Target, the 20 kDa subunit of a bacterial NADH ubiquinone oxidoreductase: MFWPIYGLTKKYTEKKLNISKLNLKQLYIKNIFKRSIHIFCIDVGNDNALNFEIFALLSPKYNLHRLGIFFTQTPREADLLIVLGRPTEKMVPLMLEAINQMPEPFGVLLTENNDLGLSFDNFDIPNVIGHIKGDVSRDEMLSYILAFMKGDEKK

Starting design, a 68-residue minibinder with three helices: SSEFTLQLIAIVAEMVEELQEEPDKEYAEDIIMIIKAVIYFVEKYEGDEEAIEILKQLLEIAEEIYNQ

Backbone model:
Amino acid sequence: MFWPIYGLTKKYTEKKLNISKLNLKQLYIKNIFKRSIHIFCIDVGNDNALNFEIFALLSPKYNLHRLGIFFTQTPREADLLIVLGRPTEKMVPLMLEAINQMPEPFGVLLTENNDLGLSFDNFDIPNVIGHIKGDVSRDEMLSYILAFMKGDEKK
Amino acid sequence: SSEFTLQLIAIVAEMVEELQEEPDKEYAEDIIMIIKAVIYFVEKYEGDEEAIEILKQLLEIAEEIYNQ
Repeated sequence: MFWPIYGLTKKYTEKKLNISKLNLKQLYIKNIFKRSIHIFCIDVGNDNALNFEIFALLSPKYNLHRLGIFFTQTPREADLLIVLGRPTEKMVPLMLEAINQMPEPFGVLLTENNDLGLSFDNFDIPNVIGHIKGDVSRDEMLSYILAFMKGDEKK
Repeated sequence: SSEFTLQLIAIVAEMVEELQEEPDKEYAEDIIMIIKAVIYFVEKYEGDEEAIEILKQLLEIAEEIYNQ
């Protein structure tokens, strides 16, 4: 009985031509463990859509650890702060305190998908590596994380 | 290709190989998201056309499995 094996083998054969160029994976696995980044996310507004996108990003959380990406429960242990939404007046002190707790070197990724809350222009936020406005996607968030990791590769 | 980009490609290629050996729609969806993000990163920050071509081929394999 070869139906499962035939289907998988045929597909594997047809698509493997360029994977053989990548036979360096054993050499690079060691280097992956040297490039870890710890992320603290803070929800500062009423933007449930952004919370949904961060939950979607966490869906591949097991796979993100293979990229050296970890989420932490405190800004004191983080390399990157992701701000989810524009802050409400009550959340401004919490946002600023989280930024203040970040050990140098650190980055800040600002995300917003609506005009609710206070504009980030009202604050002098340090170390901003990106500012995603509008239809914030997990692909775009992850690409900024990867860019930050590359910039921090000697850490 | 930068060392960082080569490491990303190696990890992604390993994920796609695992997916080919044990197809799974949920795992395929996760891998597709990761590959798209890596392509976006390489296009924007590296400009490595060879790496992008390899990543697009890996994406096609993962998408084909997802759509089965």

The site is mostly helical. The target's Leu67, Leu142, Leu146 and Ala147 offer nonpolar surface, with charged residues such as Arg66, Asp139 and Lys150 alongside. The binder's first two helices make most of the contacts, while the third reaches target Lys15, Ile19 and Leu22.

All structures and outcomes here are model predictions, and experiments might show something different. Each candidate makes substitutions in the template, the best binder so far.

## Candidate 1

The predicted binding outcome for Ala37Arg with Glu46Pro, compared with the template, is a large loss. No reliable pose emerges. Ala37 fits against target Asp139 and Leu142, where arginine may be too long, despite the nearby negative charge. Proline cannot keep Glu46's salt bridge to target Lys150 and may also distort helix 2. The starting design remains the template.

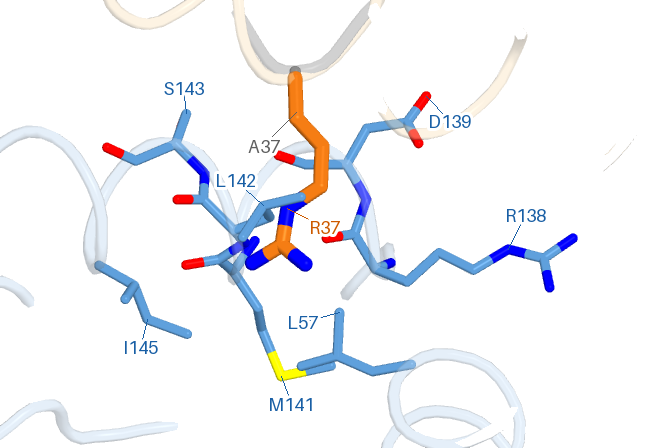
Ala37Arg is overlaid on the earlier pose near target Asp139 and Leu142, with the old side chain gray, the new one orange and target residues blue. In every panel, a dashed line is a polar contact in that particular model; the text counts only contacts that most of the models share.

## Candidate 2

Binding is evaluated for Phe4Arg, Leu8Phe and Leu58Ile, which are predicted to hurt it badly. The binder cannot be placed with confidence, and the set is dropped. In the template, Phe4 rests on target Met149 and Lys150, Leu8 grazes target Leu67 and Leu146, and Leu58 meets target Ile19. Replacing a ring with a positive charge beside a lysine is a plausible problem, as is crowding at position 8.

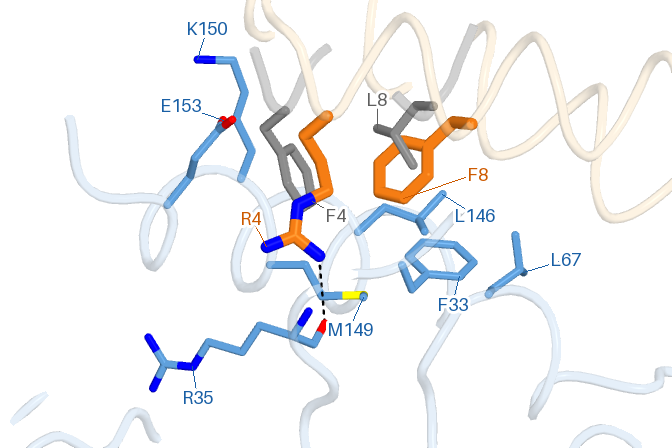
Phe4Arg and Leu8Phe are shown with target Leu67, Leu146, Met149 and Lys150.

## Candidate 3

Looking at Gln7Arg, Ile11Glu and Asp30Ser, the predicted verdict is favorable. Gln7 lies against target Asn31, whereas Arg7 forms a salt bridge with target Glu153. Ile11 contacts target Arg66 and Leu67; Glu11 keeps the leucine contact and pairs its charge with the arginine. On helix 2, Asp30's contact with target Pro60 gives way to Ser30 hydrogen bonding to the backbone of target Lys61 and touching Tyr62. Better polar matching may explain the gain, though no single substitution can be credited. All three enter the template.

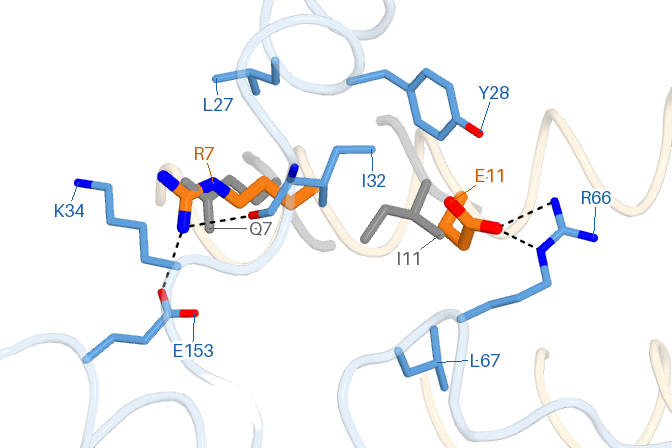
Gln7Arg and Ile11Glu are shown with target Arg66, Leu67 and Glu153.

## Candidate 4

What Gln20Trp and Val38Phe do to predicted binding is weaken it. Position 20 stays peripheral, brushing target Lys11 instead of Thr9. Phe38 packs against target Leu67 and Leu146, where valine only skims Leu146. However, binder Leu8 loses target Leu146 and binder Met33 loses target Leu57, suggesting that the ring gains its contacts by displacing others. Neither substitution is kept.

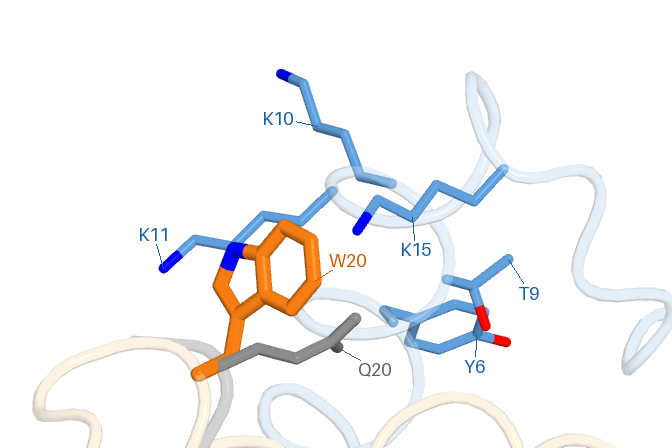
Gln20Trp is shown near target Thr9 and Lys11.

## Candidate 5

Met15Glu with Phe41Val is predicted to weaken binding sharply, leaving no dependable pose. Phe41 covers target Leu146, Ala147 and Lys150, a span that valine is probably too short to reach. Met15 lies along target Arg66. Glutamate might seem a natural partner there, but binder Glu11, Glu14 and Glu18 are already nearby and could repel it. The template stands.

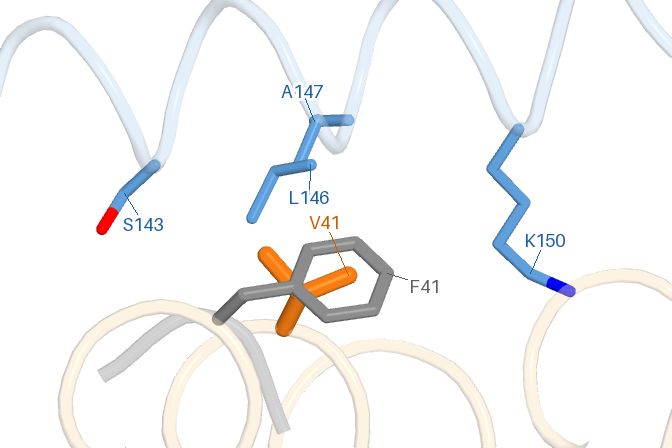
Phe41Val is shown with target Leu146, Ala147 and Lys150.

## Candidate 6

Against the template, the computed outcome for Tyr40Phe with Phe41Arg is a large loss. No credible complex forms, and both are discarded. Position 40, which sits on target Ser143, gives up only a hydroxyl. The more drastic change, and the likelier cause, puts a positive charge at position 41, facing nonpolar target Leu146 and Ala147 and close to Lys150.

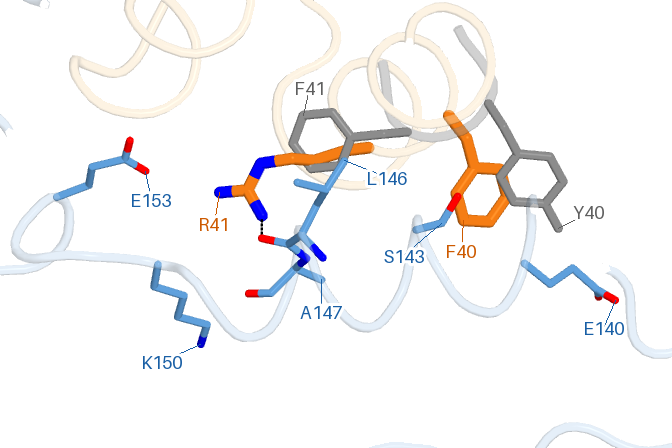
Phe41Arg and Tyr40Phe are shown with target Ser143, Leu146, Ala147 and Lys150.

## Candidate 7

Binding is evaluated for Phe4Tyr, Leu19Phe and Glu64Tyr, which hurt it in the prediction. Tyr4 retains Phe4's contacts with target Met149, Lys150 and Glu153 but loses Leu146, perhaps because a hydroxyl suits that nonpolar spot poorly. Position 19 stays off the interface, while Tyr64 newly reaches target Leu8. The pose shifts, with binder Ser30 gaining a hydrogen bond to the backbone of target Tyr62 and binder Glu3 leaving target Leu27. The set is not carried forward.

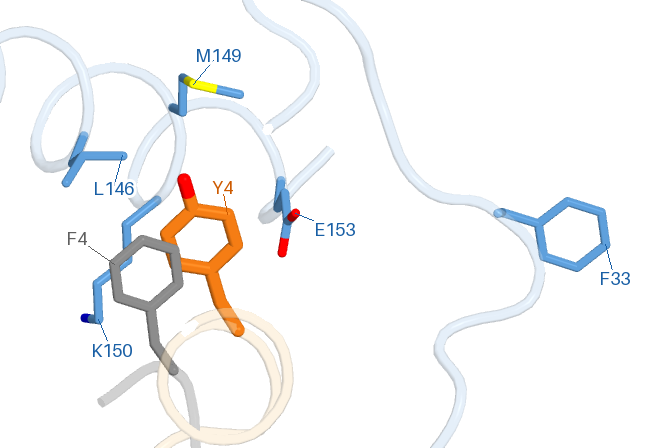
Phe4Tyr is shown with target Leu146, Met149, Lys150 and Glu153.

## Candidate 8

For Phe41Tyr with Tyr45Phe, the predicted verdict is favorable. Tyr41 keeps target Leu146 and Ala147 and exchanges Lys150 for Ser143. Phe45 holds on to target Ala147 and adds Tyr144. Nearby, binder Lys44 trades its hydrogen bond to target Tyr144 for packing, and binder Glu3 loses target Leu27. The pair preserves both rings while moving a hydroxyl from one to the other, which may let helix 2 sit more snugly. Both join the template.

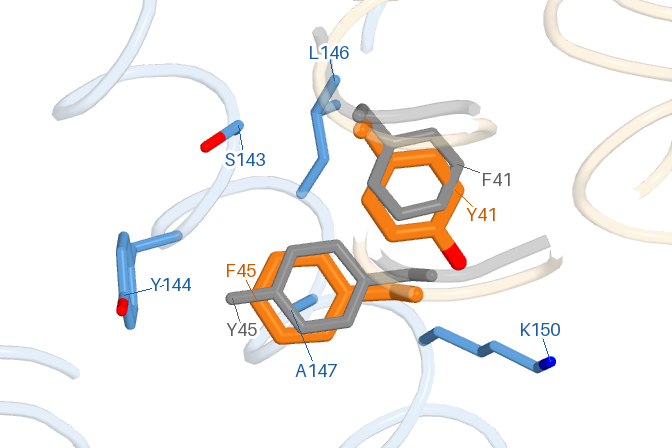
Phe41Tyr and Tyr45Phe are shown with target Ser143, Tyr144, Leu146 and Ala147.

## Candidate 9

What Arg7Asn and Glu11Ile do to predicted binding is leave it about as it is. Asn7 touches target Ile32, giving up arginine's salt bridge to Glu153 but also its uncomfortable proximity to Lys34. Ile11 keeps target Leu67 and loses glutamate's polar links to Asn31 and Arg66. The pose shifts, and binder Met33 leaves target Arg138. These salt bridges therefore appear dispensable, a caution against crediting them with candidate 3's gain. The template keeps Arg7 and Glu11.

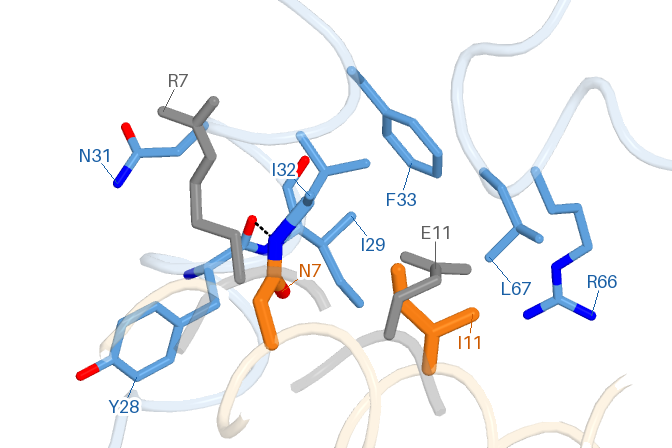
Arg7Asn and Glu11Ile are shown with target Asn31, Ile32, Arg66 and Leu67.

## Candidate 10

Leu6Phe, Glu29Pro and Lys36Phe have no clear effect on modelled binding. Phe6 reaches target Met1 and Phe2, where leucine has no stable partner. Pro29 loses a faint contact with target Tyr62, and Phe36, like lysine, only brushes target Asp139. The pose moves and other contacts appear, including binder Ser30 against target Lys61, yet these bring no net benefit. The template is unchanged.

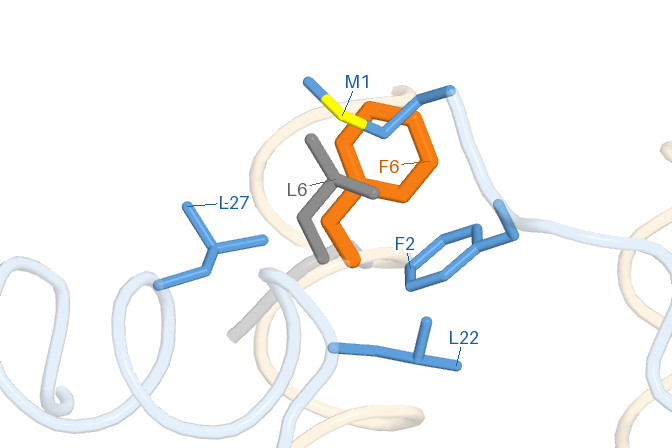
Leu6Phe is shown with target Met1 and Phe2.

## Candidate 11

The predicted outcome for Glu3Tyr with Tyr41Asp is a large loss relative to the template. No trustworthy pose is found, and the pair is dropped. Glu3 hardly reaches target Lys34, whereas Tyr41 covers target Ser143, Leu146 and Ala147. A short, charged aspartate would leave this patch uncovered and be costly to bury. Valine, arginine and aspartate at position 41 all accompany large predicted losses, pointing to a need for a ring, although none is tested alone.

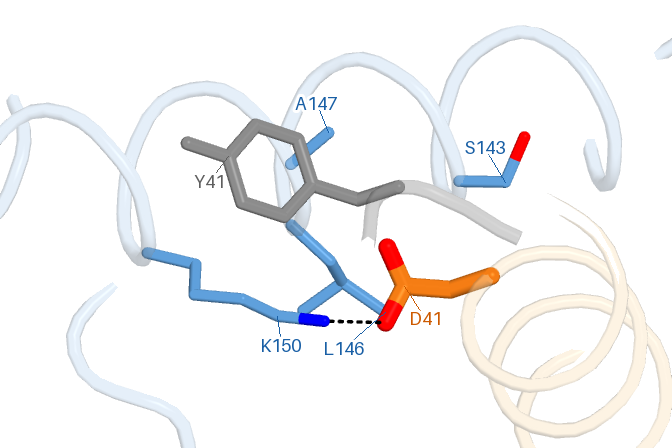
Tyr41Asp is shown with target Ser143, Leu146 and Ala147.

## Candidate 12

Binding is evaluated for Ala10Gly and Val42Ala, which are predicted to help it. Ala10 skims target Leu27 and Asn31, and Gly10 skims Tyr28. Position 42 has no lasting target contact before or after, so the direct contacts explain little. Elsewhere, binder Ser30, Met33 and Ile34 gain packing against target Lys61, Asp139 and Tyr62, respectively. Smaller side chains may let the helices settle closer to the target. This candidate becomes the template.

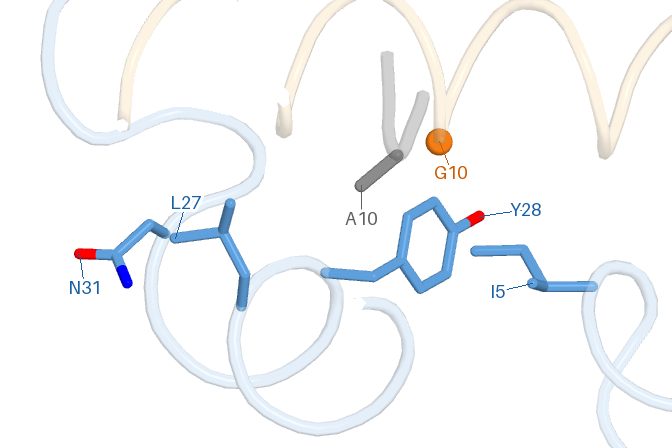
Ala10Gly is shown with target Leu27, Tyr28 and Asn31.

## Candidate 13

Looking at Glu3Val with Ile54Leu, the computed verdict is unfavorable. Val3 grazes target Ile29, where glutamate makes no stable contact, and position 54 moves from target Ile19 to Leu22. The pose shifts, bringing binder Leu6 against target Ile29. Leucine's different branching may reposition helix 3, but the contacts offer no clear cause. Neither substitution is adopted.

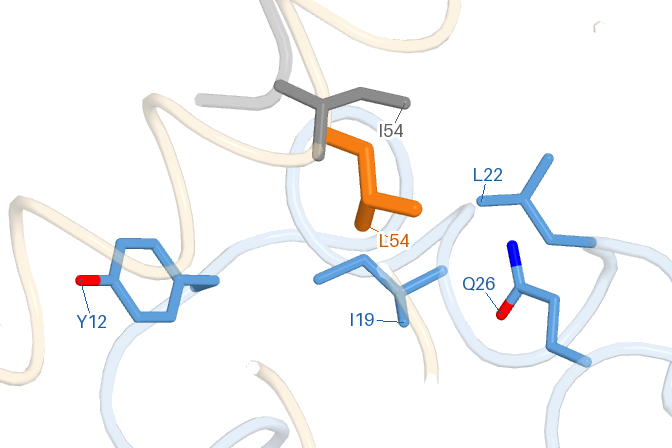
Ile54Leu is shown with target Ile19 and Leu22.

## Candidate 14

What Ile9Leu and Leu58Phe do to expected binding is leave it essentially unchanged. Position 9 stays out of contact. Leu58 has no steady partner in this template, and the larger Phe58 reaches target Leu17, while binder Glu26 loses target Lys61. The new nonpolar contact may be too peripheral to matter. The template is retained.

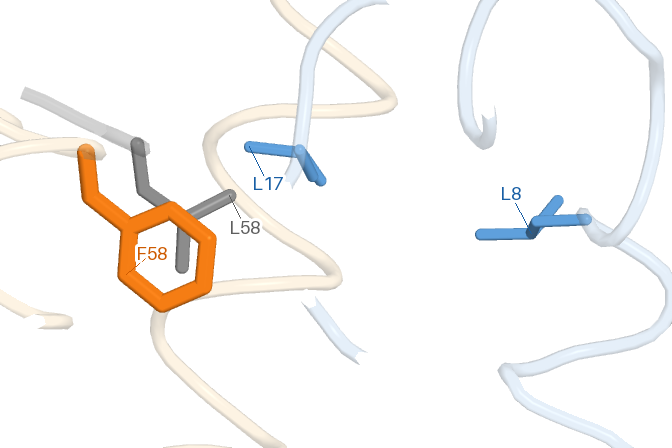
Leu58Phe is shown with target Leu8 and Leu17.

## Candidate 15

Met33Leu with Phe45Ile is predicted to weaken binding greatly. Long, flexible Met33 spans target Tyr62, Arg138, Asp139 and Leu142, but leucine keeps only Tyr62. Phe45 lies against target Tyr144 and Ala147, whereas isoleucine just brushes Ala147. The pose shifts, with binder Glu26 and Ser30 losing target Lys61, and binder Ile34 losing target Tyr62. Both replacements are hydrophobic, so reach and shape appear to be what is missing. Both are discarded.

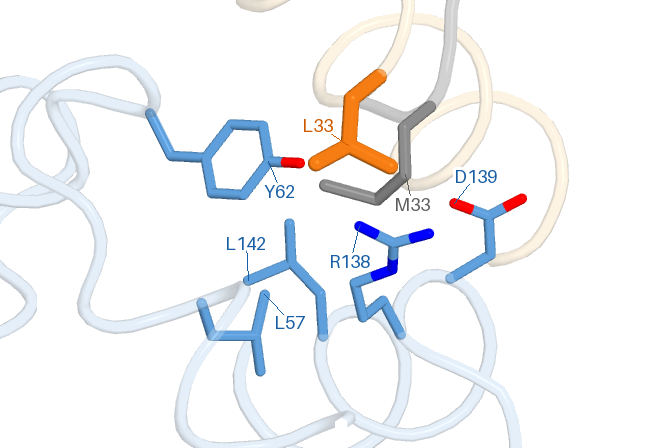
Met33Leu is shown with target Tyr62, Arg138, Asp139 and Leu142.

## Candidate 16

The predicted outcome for Ile52Val with Leu58Phe, set against the template, is a wash. Position 52 does not engage the target in either form. Phe58 again finds target Leu17, and binder Glu26 again loses target Lys61. Helix 1 gains contacts, including a hydrogen bond from Arg7 to the backbone of target Ile32, to no evident advantage. Together with candidate 14, this suggests that a ring at position 58 is merely tolerated. The template stays.

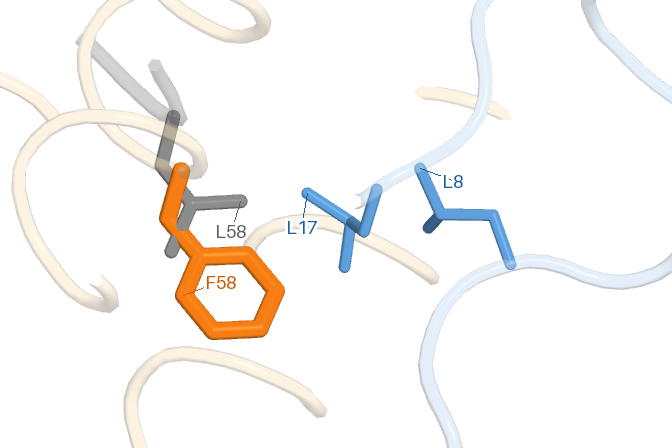
Leu58Phe is shown beside target Leu8 and Leu17.

## Candidate 17

Binding is evaluated for Glu3Gln and Glu64Thr, which neither help nor hurt it in the prediction. Position 3 has no stable partner either way, and Thr64 loses only a glancing contact with target Lys15. Both negative charges seem expendable, as might be expected at the edge of an interface. Neither substitution is carried forward.

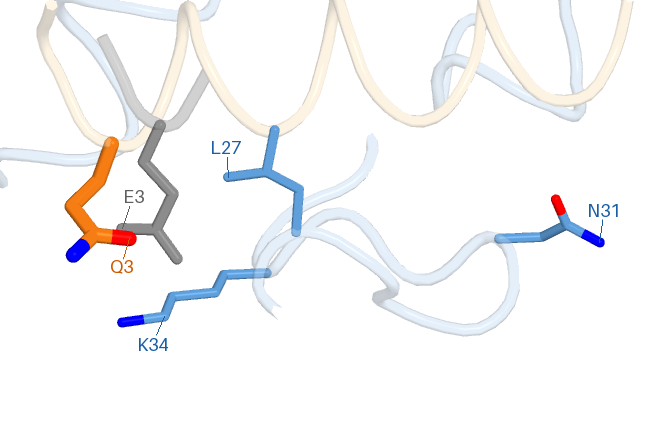
Glu3Gln is shown near target Leu27, Asn31 and Lys34.

## What the predictions favor

The best design overall is candidate 12: SSEFTLRLIGEVAEMVEELQEEPDKEYAESIIMIIKAVIYYAEKFEGDEEAIEILKQLLEIAEEIYNQ

It carries Gln7Arg, Ala10Gly, Ile11Glu, Asp30Ser, Phe41Tyr, Val42Ala and Tyr45Phe. It is predicted to bind far better than the starting design, with a confidently modelled interface.

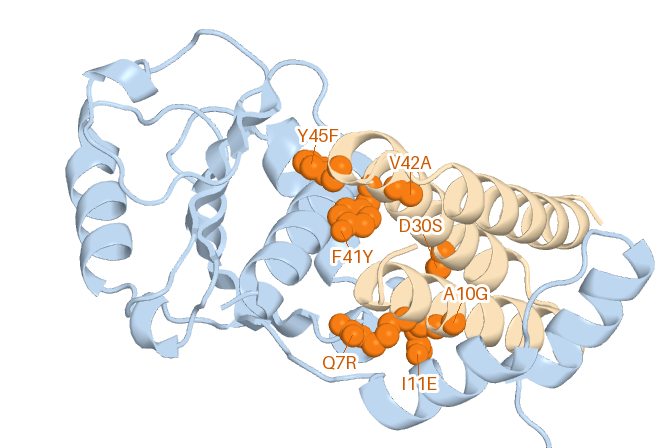
The final complex shows the target in pale blue and the binder in pale orange, with side chains that differ from the start as orange spheres.

Because the substitutions come in groups, preferences at single positions are inferences. The predictions most consistently favor close packing of binder helix 2 along the target stretch from Arg138 to Lys150. That means a long, flexible methionine at 33, a small alanine at 37, and aromatic rings at 41 and 45, best as Tyr41 with Phe45. Binder Ser30 and Ile34 extend this surface to target Lys61 and Tyr62, and Glu46 pairs with target Lys150.

On helix 1, the predictions favor phenylalanine at 4, against target Leu146 and Met149. Binder Glu11, Glu14 and Glu18 complement target Arg66, and binder Arg7 pairs with target Glu153, though positions 7 and 11 accept an uncharged alternative. Small residues at 10 and 42 are favored together.

The predictions argue against charged or short side chains at 41, leucine at 33 combined with isoleucine at 45, and probably extra bulk at 37 or 38. Added rings at peripheral positions such as 6, 20, 58 and 64 bring no predicted gain in the combinations tried, so preserving the fit of helix 2 appears to matter more than reaching for new contacts.